# An antibody Fv against a Neobacillus GDSL-type esterase/lipase

## The starting interface

The starting design is an antibody Fv that sits across a largely helical surface of its target, a GDSL-type esterase/lipase family protein from Neobacillus.

Starting design: VH: EVQLQESGPSLVKPSQTLSLTCSVTGDSVTSQSRSWIRKFPGNKLEYMGYIFISGGTYYHPSLKSRISITRDTSKNQHYLQLSSVTTEDTATYYCANINGEYWGEGTLVTVSA VL: DIVLTQSPATLSVTPGDSVSLSCRASQSVGIRLHWYQQKSHESPRLLIKYASALNSGIPSRFSGSGSGTDFTLSINSVETEDFGMYFCQQNGSLPRTFGGGTKLEIK

Target: MDQVQTAFSNNLQDISGRIHTLNPYATIIFLELYNPLPPSTQIYPLADKLLPKWNLKIYEVANQYPSSVVVETTKVINGKRLDNLSPDGVHPNSAGYTAISEQMILQLKHQYRKQAV

Folding the sequences together gives this model.
Amino acid sequence: MDQVQTAFSNNLQDISGRIHTLNPYATIIFLELYNPLPPSTQIYPLADKLLPKWNLKIYEVANQYPSSVVVETTKVINGKRLDNLSPDGVHPNSAGYTAISEQMILQLKHQYRKQAV
Amino acid sequence: EVQLQESGPSLVKPSQTLSLTCSVTGDSVTSQSRSWIRKFPGNKLEYMGYIFISGGTYYHPSLKSRISITRDTSKNQHYLQLSSVTTEDTATYYCANINGEYWGEGTLVTVSA
Amino acid sequence: DIVLTQSPATLSVTPGDSVSLSCRASQSVGIRLHWYQQKSHESPRLLIKYASALNSGIPSRFSGSGSGTDFTLSINSVETEDFGMYFCQQNGSLPRTFGGGTKLEIK
Repeated sequence: MDQVQTAFSNNLQDISGRIHTLNPYATIIFLELYNPLPPSTQIYPLADKLLPKWNLKIYEVANQYPSSVVVETTKVINGKRLDNLSPDGVHPNSAGYTAISEQMILQLKHQYRKQAV
Repeated sequence: EVQLQESGPSLVKPSQTLSLTCSVTGDSVTSQSRSWIRKFPGNKLEYMGYIFISGGTYYHPSLKSRISITRDTSKNQHYLQLSSVTTEDTATYYCANINGEYWGEGTLVTVSA
Repeated sequence: DIVLTQSPATLSVTPGDSVSLSCRASQSVGIRLHWYQQKSHESPRLLIKYASALNSGIPSRFSGSGSGTDFTLSINSVETEDFGMYFCQQNGSLPRTFGGGTKLEIK
């Protein structure tokens, strides 16, 4: 687990660094990893315990880039919001993708409003 | 073991430039984004700015006309310069990595005639 | 700028008491809220990162909770080495800002 999380973090930092080198003014948009499982699911406690550790790595890499945004997908895509999940119970449906897009736009507006002032 | 240490003058006259050095040991200065923070009398903390892994910078808007943060990878150091200082710049100055896991000991800089 | 309001300003306790310190942000910062301890003549020490993650080497009696605008640092059974200043700090929006601090002192 630690080796896989370290590799994930290193790869994410390498990709982000390459984007920044190509364009230092680019806004790098990261998305949270979400848990699609309903809370009643038997393996939910394990997923609920592990996923925040992966998201922490995303936030720590994003923090290296001041114009980055981490979209809070976990607020809108989760096992408590089945109306945003496709029938497979994992992928967003049309409403789910709309909710992610709206969250992204909200967070981008807050980011650029501060910079424009 | 990662260690950060600030160095520079403890007394600076008004209108002069405050120059501080952060020496990094146990880590490369370019392995993380680096920051400067100051603590005013009365326990108010302020992030002054950062130098990112790429070498780009961000400065607090109130300081951006008089602040410069740079680094020297061969010396494994990064630097703060604050020009045109006044007595209101009297503070304890810290360097830290941007995620806040490592801080220098801090250095008190007094701006006085 | 996001203003972080910490309360109470001072908290007087006896070792062994359990306490909670509050930090309220003027706008949502998501989970990008961190807690620092600073004792007299020392540098800030990161306790809790990203609202609830314990930093390496920090005793488990410290914990953090909250998201958005309301955050809490809890200390279960305060020890004598815990007295000092506690600051919250956000990096959800630039510029990054600190709260005004809570002083934890012996009763």

All structures and changes in binding are computed, not measured. Numbering is sequential along each chain; binder residues are marked VH or VL, and unmarked residues belong to the target.

VL Tyr50 lies against Leu56, Tyr59 and Glu60, and VL Lys49 forms a salt bridge with Glu60. Farther along this helix, Asn63 hydrogen-bonds to VH Asn99, VL Asn91 and VL Arg96, while VH Ser33 holds Gln64. CDR-H2 reaches His20 and Pro66.

## CDR-H2 and the residues around Asn63 and Gln64

Round 1 makes the substitution VH I53V, shortening an isoleucine that rests on Gln64. Predicted binding is reduced, and the starting design remains the current lead. The variant has no reliable pose, so lost packing is only a possible explanation.

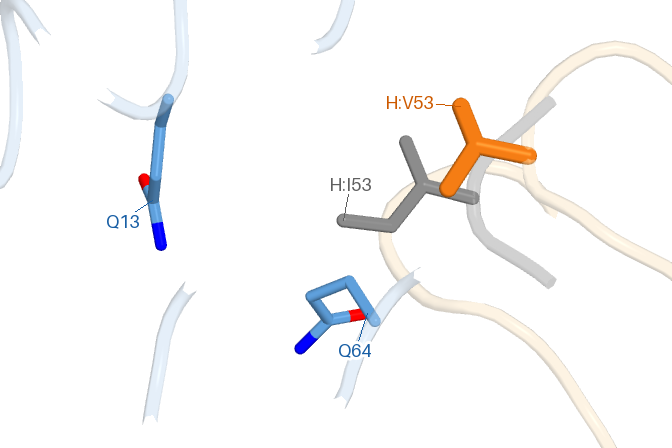
VH I53V is shown near Gln13 and Gln64, with the old side chain gray, the new one orange and target residues blue. Here and below, any dashes link polar atoms that lie close in one sampled model; the text counts only contacts that most of the models share.

Round 2 combines VH S54D, VL G92Y and VL R96K. The serine lies against His20 and hydrogen-bonds to it, the glycine has no stable contact, and the arginine bonds to the side chain and backbone of Asn63. Predicted binding is improved, and all three are carried forward. VH Asp54 keeps the His20 contacts, VL Tyr92 grazes Glu72, Gln107 and His110, and VL Lys96 only brushes Asn63. Elsewhere, packing grows around Asn63 and Gln64, and VL Arg32 bonds to the Val70 backbone. The Fv may sit more snugly, but no single substitution can be credited.

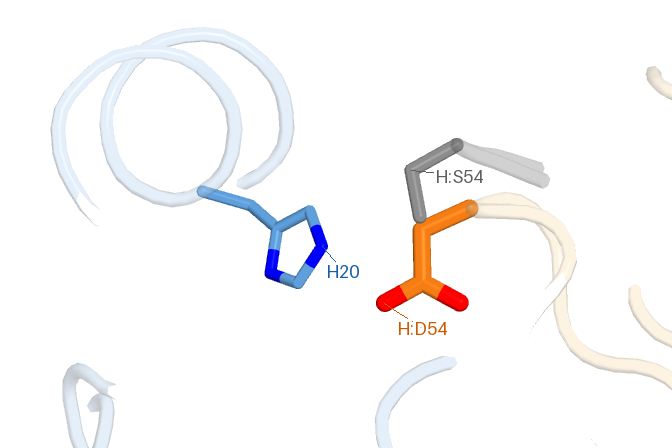
VH S54D is shown beside His20.

Round 3 introduces VH S33D, VL Y50L and VL L94I. The serine hydrogen-bonds to Gln64, the tyrosine covers Leu56, Tyr59 and Glu60, and the leucine lightly touches Pro66 and Lys114. Predicted binding is greatly reduced, and the set is dropped. The variant cannot be placed with confidence. A charge beside Gln64 or the loss of the aromatic ring could be responsible, but the effects are not separable.

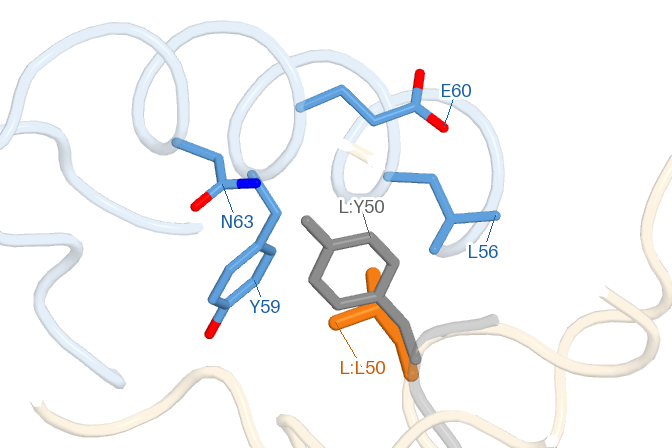
VL Y50L is shown near Leu56, Tyr59, Glu60 and Asn63, with the variant laid onto the earlier design's pose.

In round 4, VL N91L replaces an asparagine that hydrogen-bonds to Asn63. With predicted binding improved, this variant becomes the current lead. The leucine hardly meets Asn63, so direct contacts do not explain the gain; a nonpolar side chain of similar size may fit better among the binder's own loops.

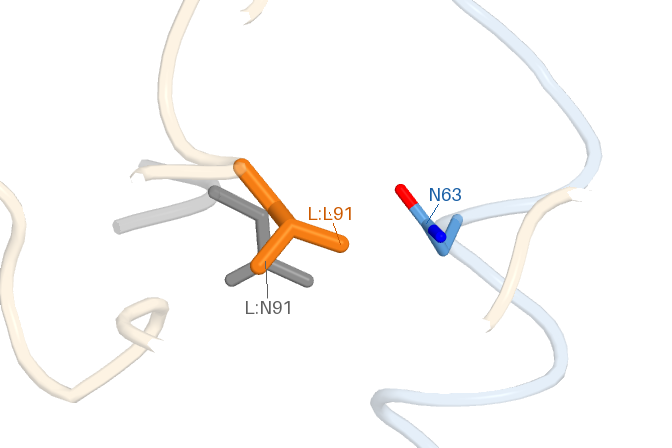
VL N91L is shown beside Asn63.

Round 5 tests VH F52V, removing a ring that now rests on Tyr65 and Pro66. Predicted binding is improved, and the valine is kept. It still contacts Tyr65, suggesting that a compact hydrophobic group fits this loop with less crowding.

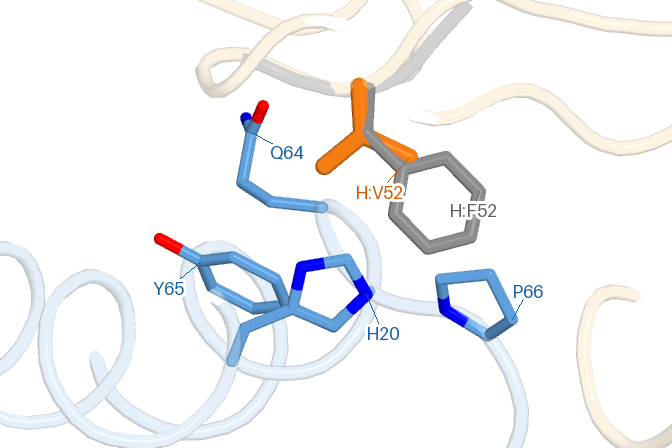
VH F52V is shown with His20, Gln64, Tyr65 and Pro66.

In round 6, VH G56S adds a side chain where glycine makes no lasting contact. The result is improved predicted binding, and the substitution joins the current lead. The serine hydrogen-bonds to His20, while VH Asp54 stops packing there and bonds to Thr21. VL Arg32 and VL Tyr92 gain bonds to the backbones of Ser68 and Gln107, respectively. This wider polar network probably contributes.

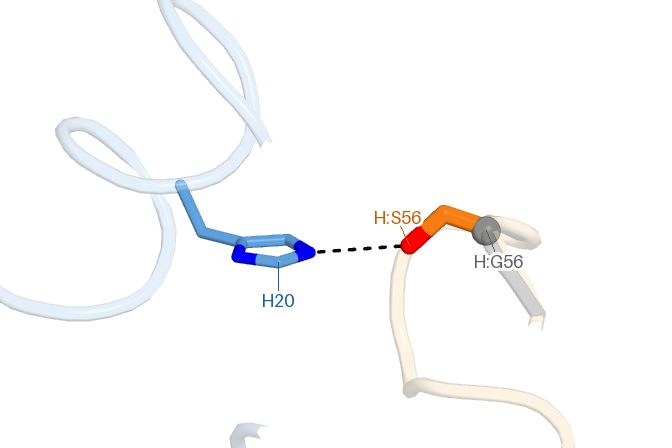
VH G56S is shown beside His20.

## The VL loops

Round 7 tests VL L94G, removing a side chain that leans on Pro66. Predicted binding is essentially unchanged, so the current lead stands. The glycine loses that contact, and the region around Gln64 rearranges: VH Ser33 loses its backbone-mediated bonds, while VH Tyr50 leaves Pro66 and bonds to the Gln64 backbone. These gains and losses may offset each other.

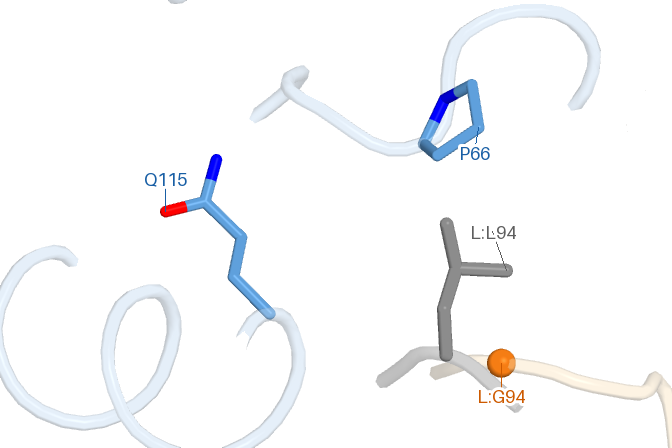
VL L94G is shown with Pro66 and Gln115.

Round 8 makes VL N55Q at a position with no persistent target contact. This leaves predicted binding about the same, and it is not kept. The glutamine also makes no steady contact, probably because it lies too far away.

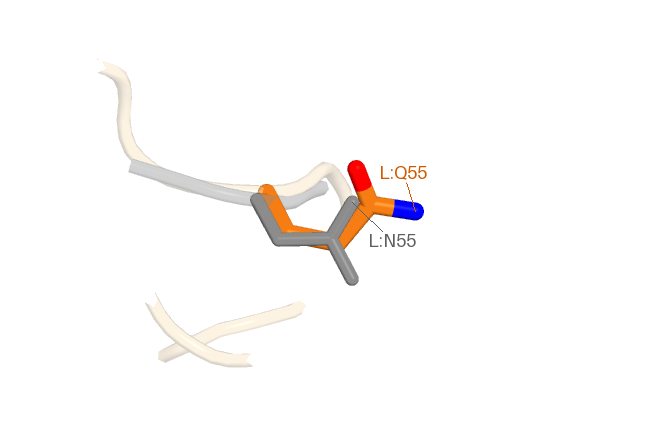
VL N55Q is shown with no target residue close enough to draw.

In round 9, VL Q27E puts a negative charge where glutamine skims His110. Predicted binding shows no clear change, and the glutamine stays. The glutamate packs against and hydrogen-bonds to His110 and forms salt bridges with Arg113 and Lys114, but the binder's bonds to Ser68 and Gln107 disappear. Those losses, or the cost of stripping water from charged groups, may cancel the benefit.

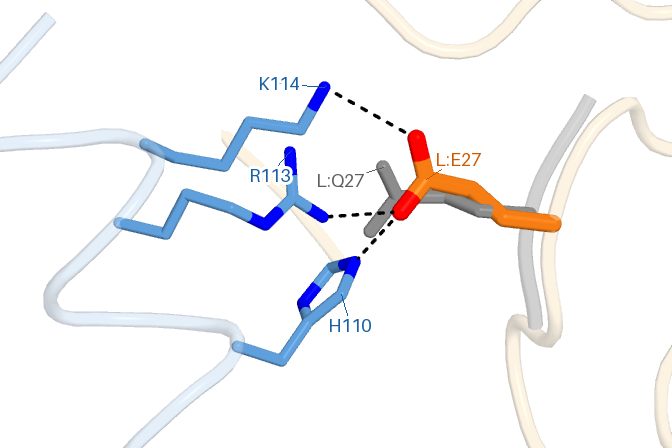
VL Q27E is shown with His110, Arg113 and Lys114.

Round 10 applies VL R32H to an arginine that lies on Tyr59 and bonds to the Ser68 backbone. With predicted binding effectively unchanged, the arginine is retained. Histidine keeps the Tyr59 contact without the Ser68 bond, and the Gln64 region rearranges as in round 7. The Ser68 bond appears dispensable.

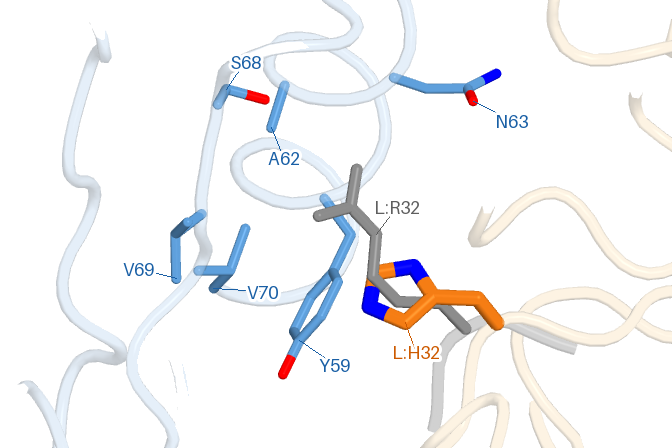
VL R32H is shown with Tyr59, Ser68 and neighbouring target residues.

## Contacts along Leu56 to Pro66

Round 11 makes VH V52W, enlarging a valine that sits against Tyr65 and Pro66. Predicted binding is sharply reduced, and the variant is discarded. Tryptophan touches Gln64 as well, but the binder loses bonds to Thr21 and Ser68 and the packing of VH Ile98 against Asn63. Its bulk likely displaces other contacts, consistent with valine also outperforming phenylalanine.

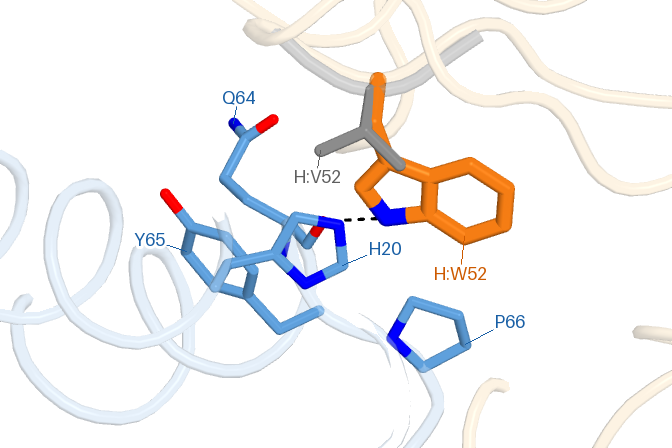
VH V52W is shown with His20, Gln64, Tyr65 and Pro66.

Round 12 combines VH R34W, VL R32K and VL L94G. VH Arg34 has no stable contact, VL Arg32 engages Tyr59 and Ser68, and VL Leu94 meets Pro66. Predicted binding is about unchanged, and none is adopted. The tryptophan and glycine make no steady contact, the lysine keeps only Tyr59, and the Gln64 rearrangement recurs. As with histidine, packing against Tyr59 may be enough at VL position 32.

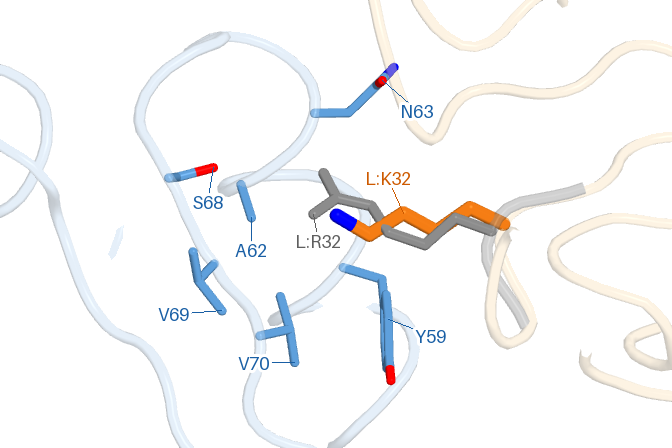
VL R32K is shown with Tyr59, Ser68 and neighbouring target residues.

In round 13, VL Y50F removes the hydroxyl from a tyrosine that spans Leu56, Tyr59 and Glu60 and bonds to the Tyr59 backbone. Predicted binding holds level, and the tyrosine stays. Phenylalanine preserves the packing without the bond, suggesting that the ring matters more than the hydroxyl.

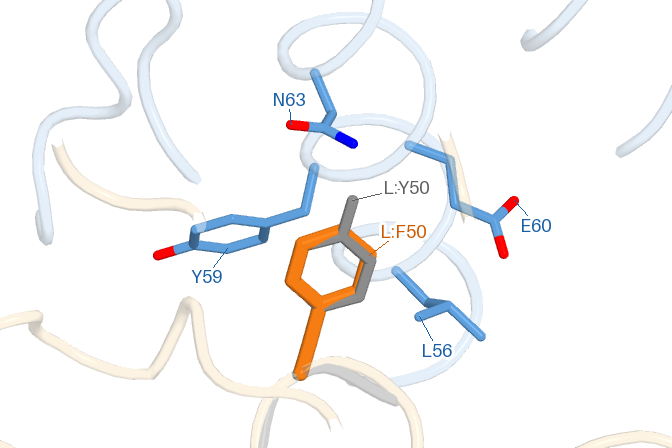
VL Y50F is shown with Leu56, Tyr59, Glu60 and Asn63.

Round 14 tests VH I53L, where isoleucine now contacts Gln13 and Gln64. The current lead is retained, as predicted binding is essentially unchanged. Leucine keeps only Gln13, while VH Tyr50 moves onto Gln64. Given the result with valine, side-chain size may matter more here than branching.

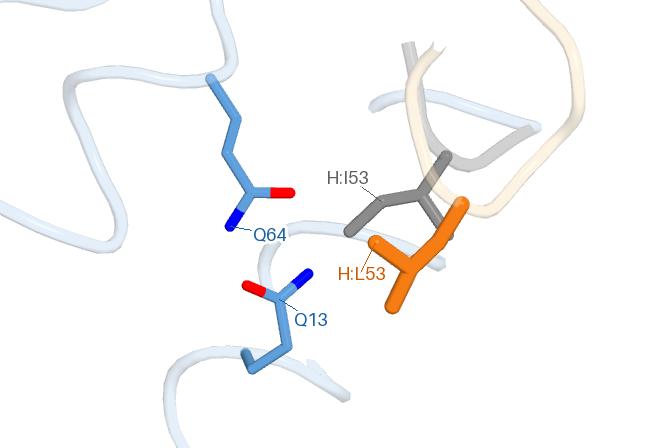
VH I53L is shown with Gln13 and Gln64.

## CDR-L3

In round 15, VL Y92S replaces a tyrosine that bonds to the Gln107 backbone and rests on Gln111. Predicted binding is little changed, and the serine is not kept. It only grazes Gln111, so the tyrosine's contacts seem to add little.

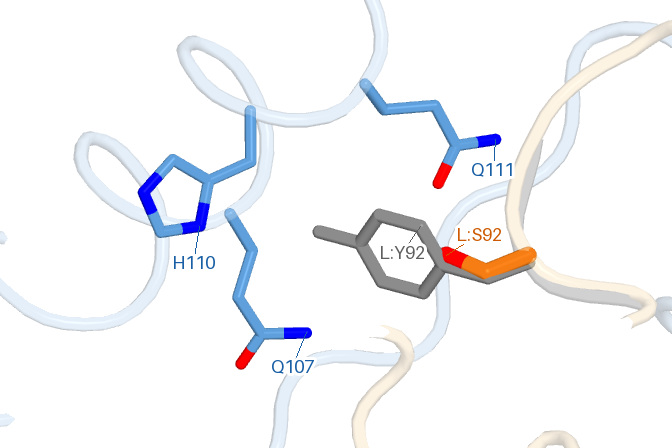
VL Y92S is shown with Gln107, His110 and Gln111.

Round 16 introduces VL L91R, where leucine is in faint contact with Asn63. Predicted binding is greatly reduced, so the leucine remains. Arginine presses against Asn63, and the Gln64 region rearranges. Since that shift is tolerated in other rounds, a long, charged side chain in a confined space is the likelier cause.

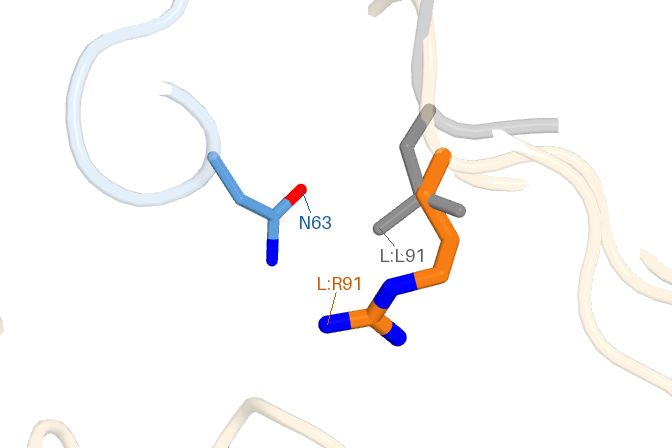
VL L91R is shown beside Asn63.

Round 17 joins VH R34W, VL L94G and VL P95N. Of the old residues, only the leucine has a steady target contact, with Pro66. Predicted binding is about unchanged, and the set is not adopted. The glycine just brushes Pro66, the tryptophan and asparagine form no lasting contacts, and the Gln64 rearrangement returns. These positions appear to contribute little directly.

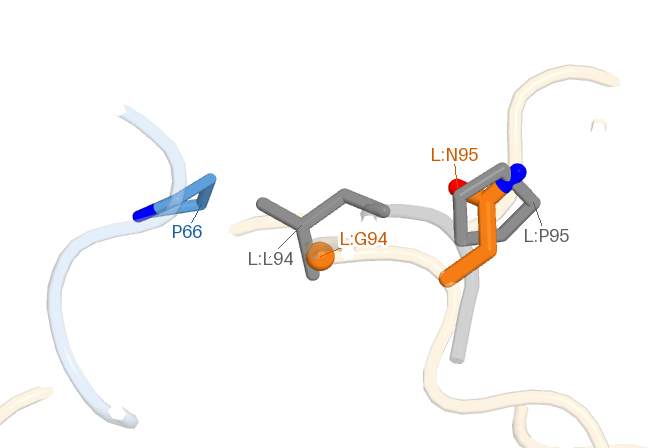
VL L94G and VL P95N are shown near Pro66, with the old binder laid onto the new pose.

## The whole interface

The best design is the one from round 6, carrying VH F52V, S54D and G56S with VL N91L, G92Y and R96K. Its predicted binding is greatly improved over the start, and its interface is modelled with confidence.

Final design: VH: EVQLQESGPSLVKPSQTLSLTCSVTGDSVTSQSRSWIRKFPGNKLEYMGYIVIDGSTYYHPSLKSRISITRDTSKNQHYLQLSSVTTEDTATYYCANINGEYWGEGTLVTVSA VL: DIVLTQSPATLSVTPGDSVSLSCRASQSVGIRLHWYQQKSHESPRLLIKYASALNSGIPSRFSGSGSGTDFTLSINSVETEDFGMYFCQQLYSLPKTFGGGTKLEIK

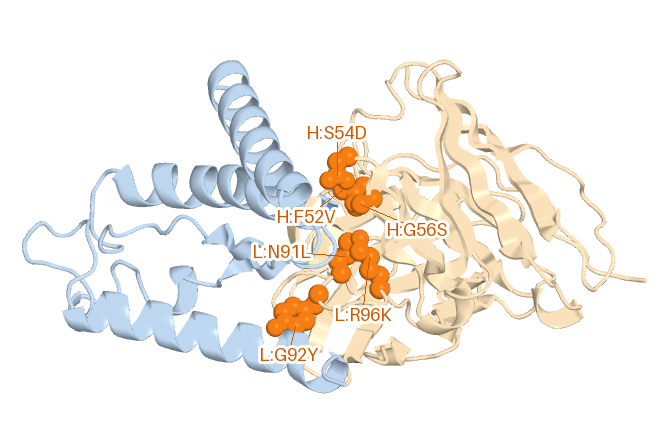
The final complex is shown with the target pale blue, the binder pale orange and side chains that differ from the start as orange spheres.

The predictions favor a binder centred on the stretch from Leu56 to Pro66. An aromatic ring at VL position 50 covers Leu56, Tyr59 and Glu60, beside the VL Lys49 salt bridge. VH Ser33, VH Ile98, VH Asn99 and VL Lys96 hold Asn63 and Gln64, although none is tested alone. Around this core, the favored choices are a compact hydrophobic residue at VH 52, isoleucine or leucine at VH 53, leucine at VL 91, and small polar side chains at VH 54 and 56 facing Thr21 and His20.

The predictions argue against large rings at VH 52, valine at VH 53, arginine at VL 91, and the combination of VH S33D, VL Y50L and VL L94I. Extra contacts along Gln107 to Lys114, even salt bridges, bring no clear predicted gain on their own.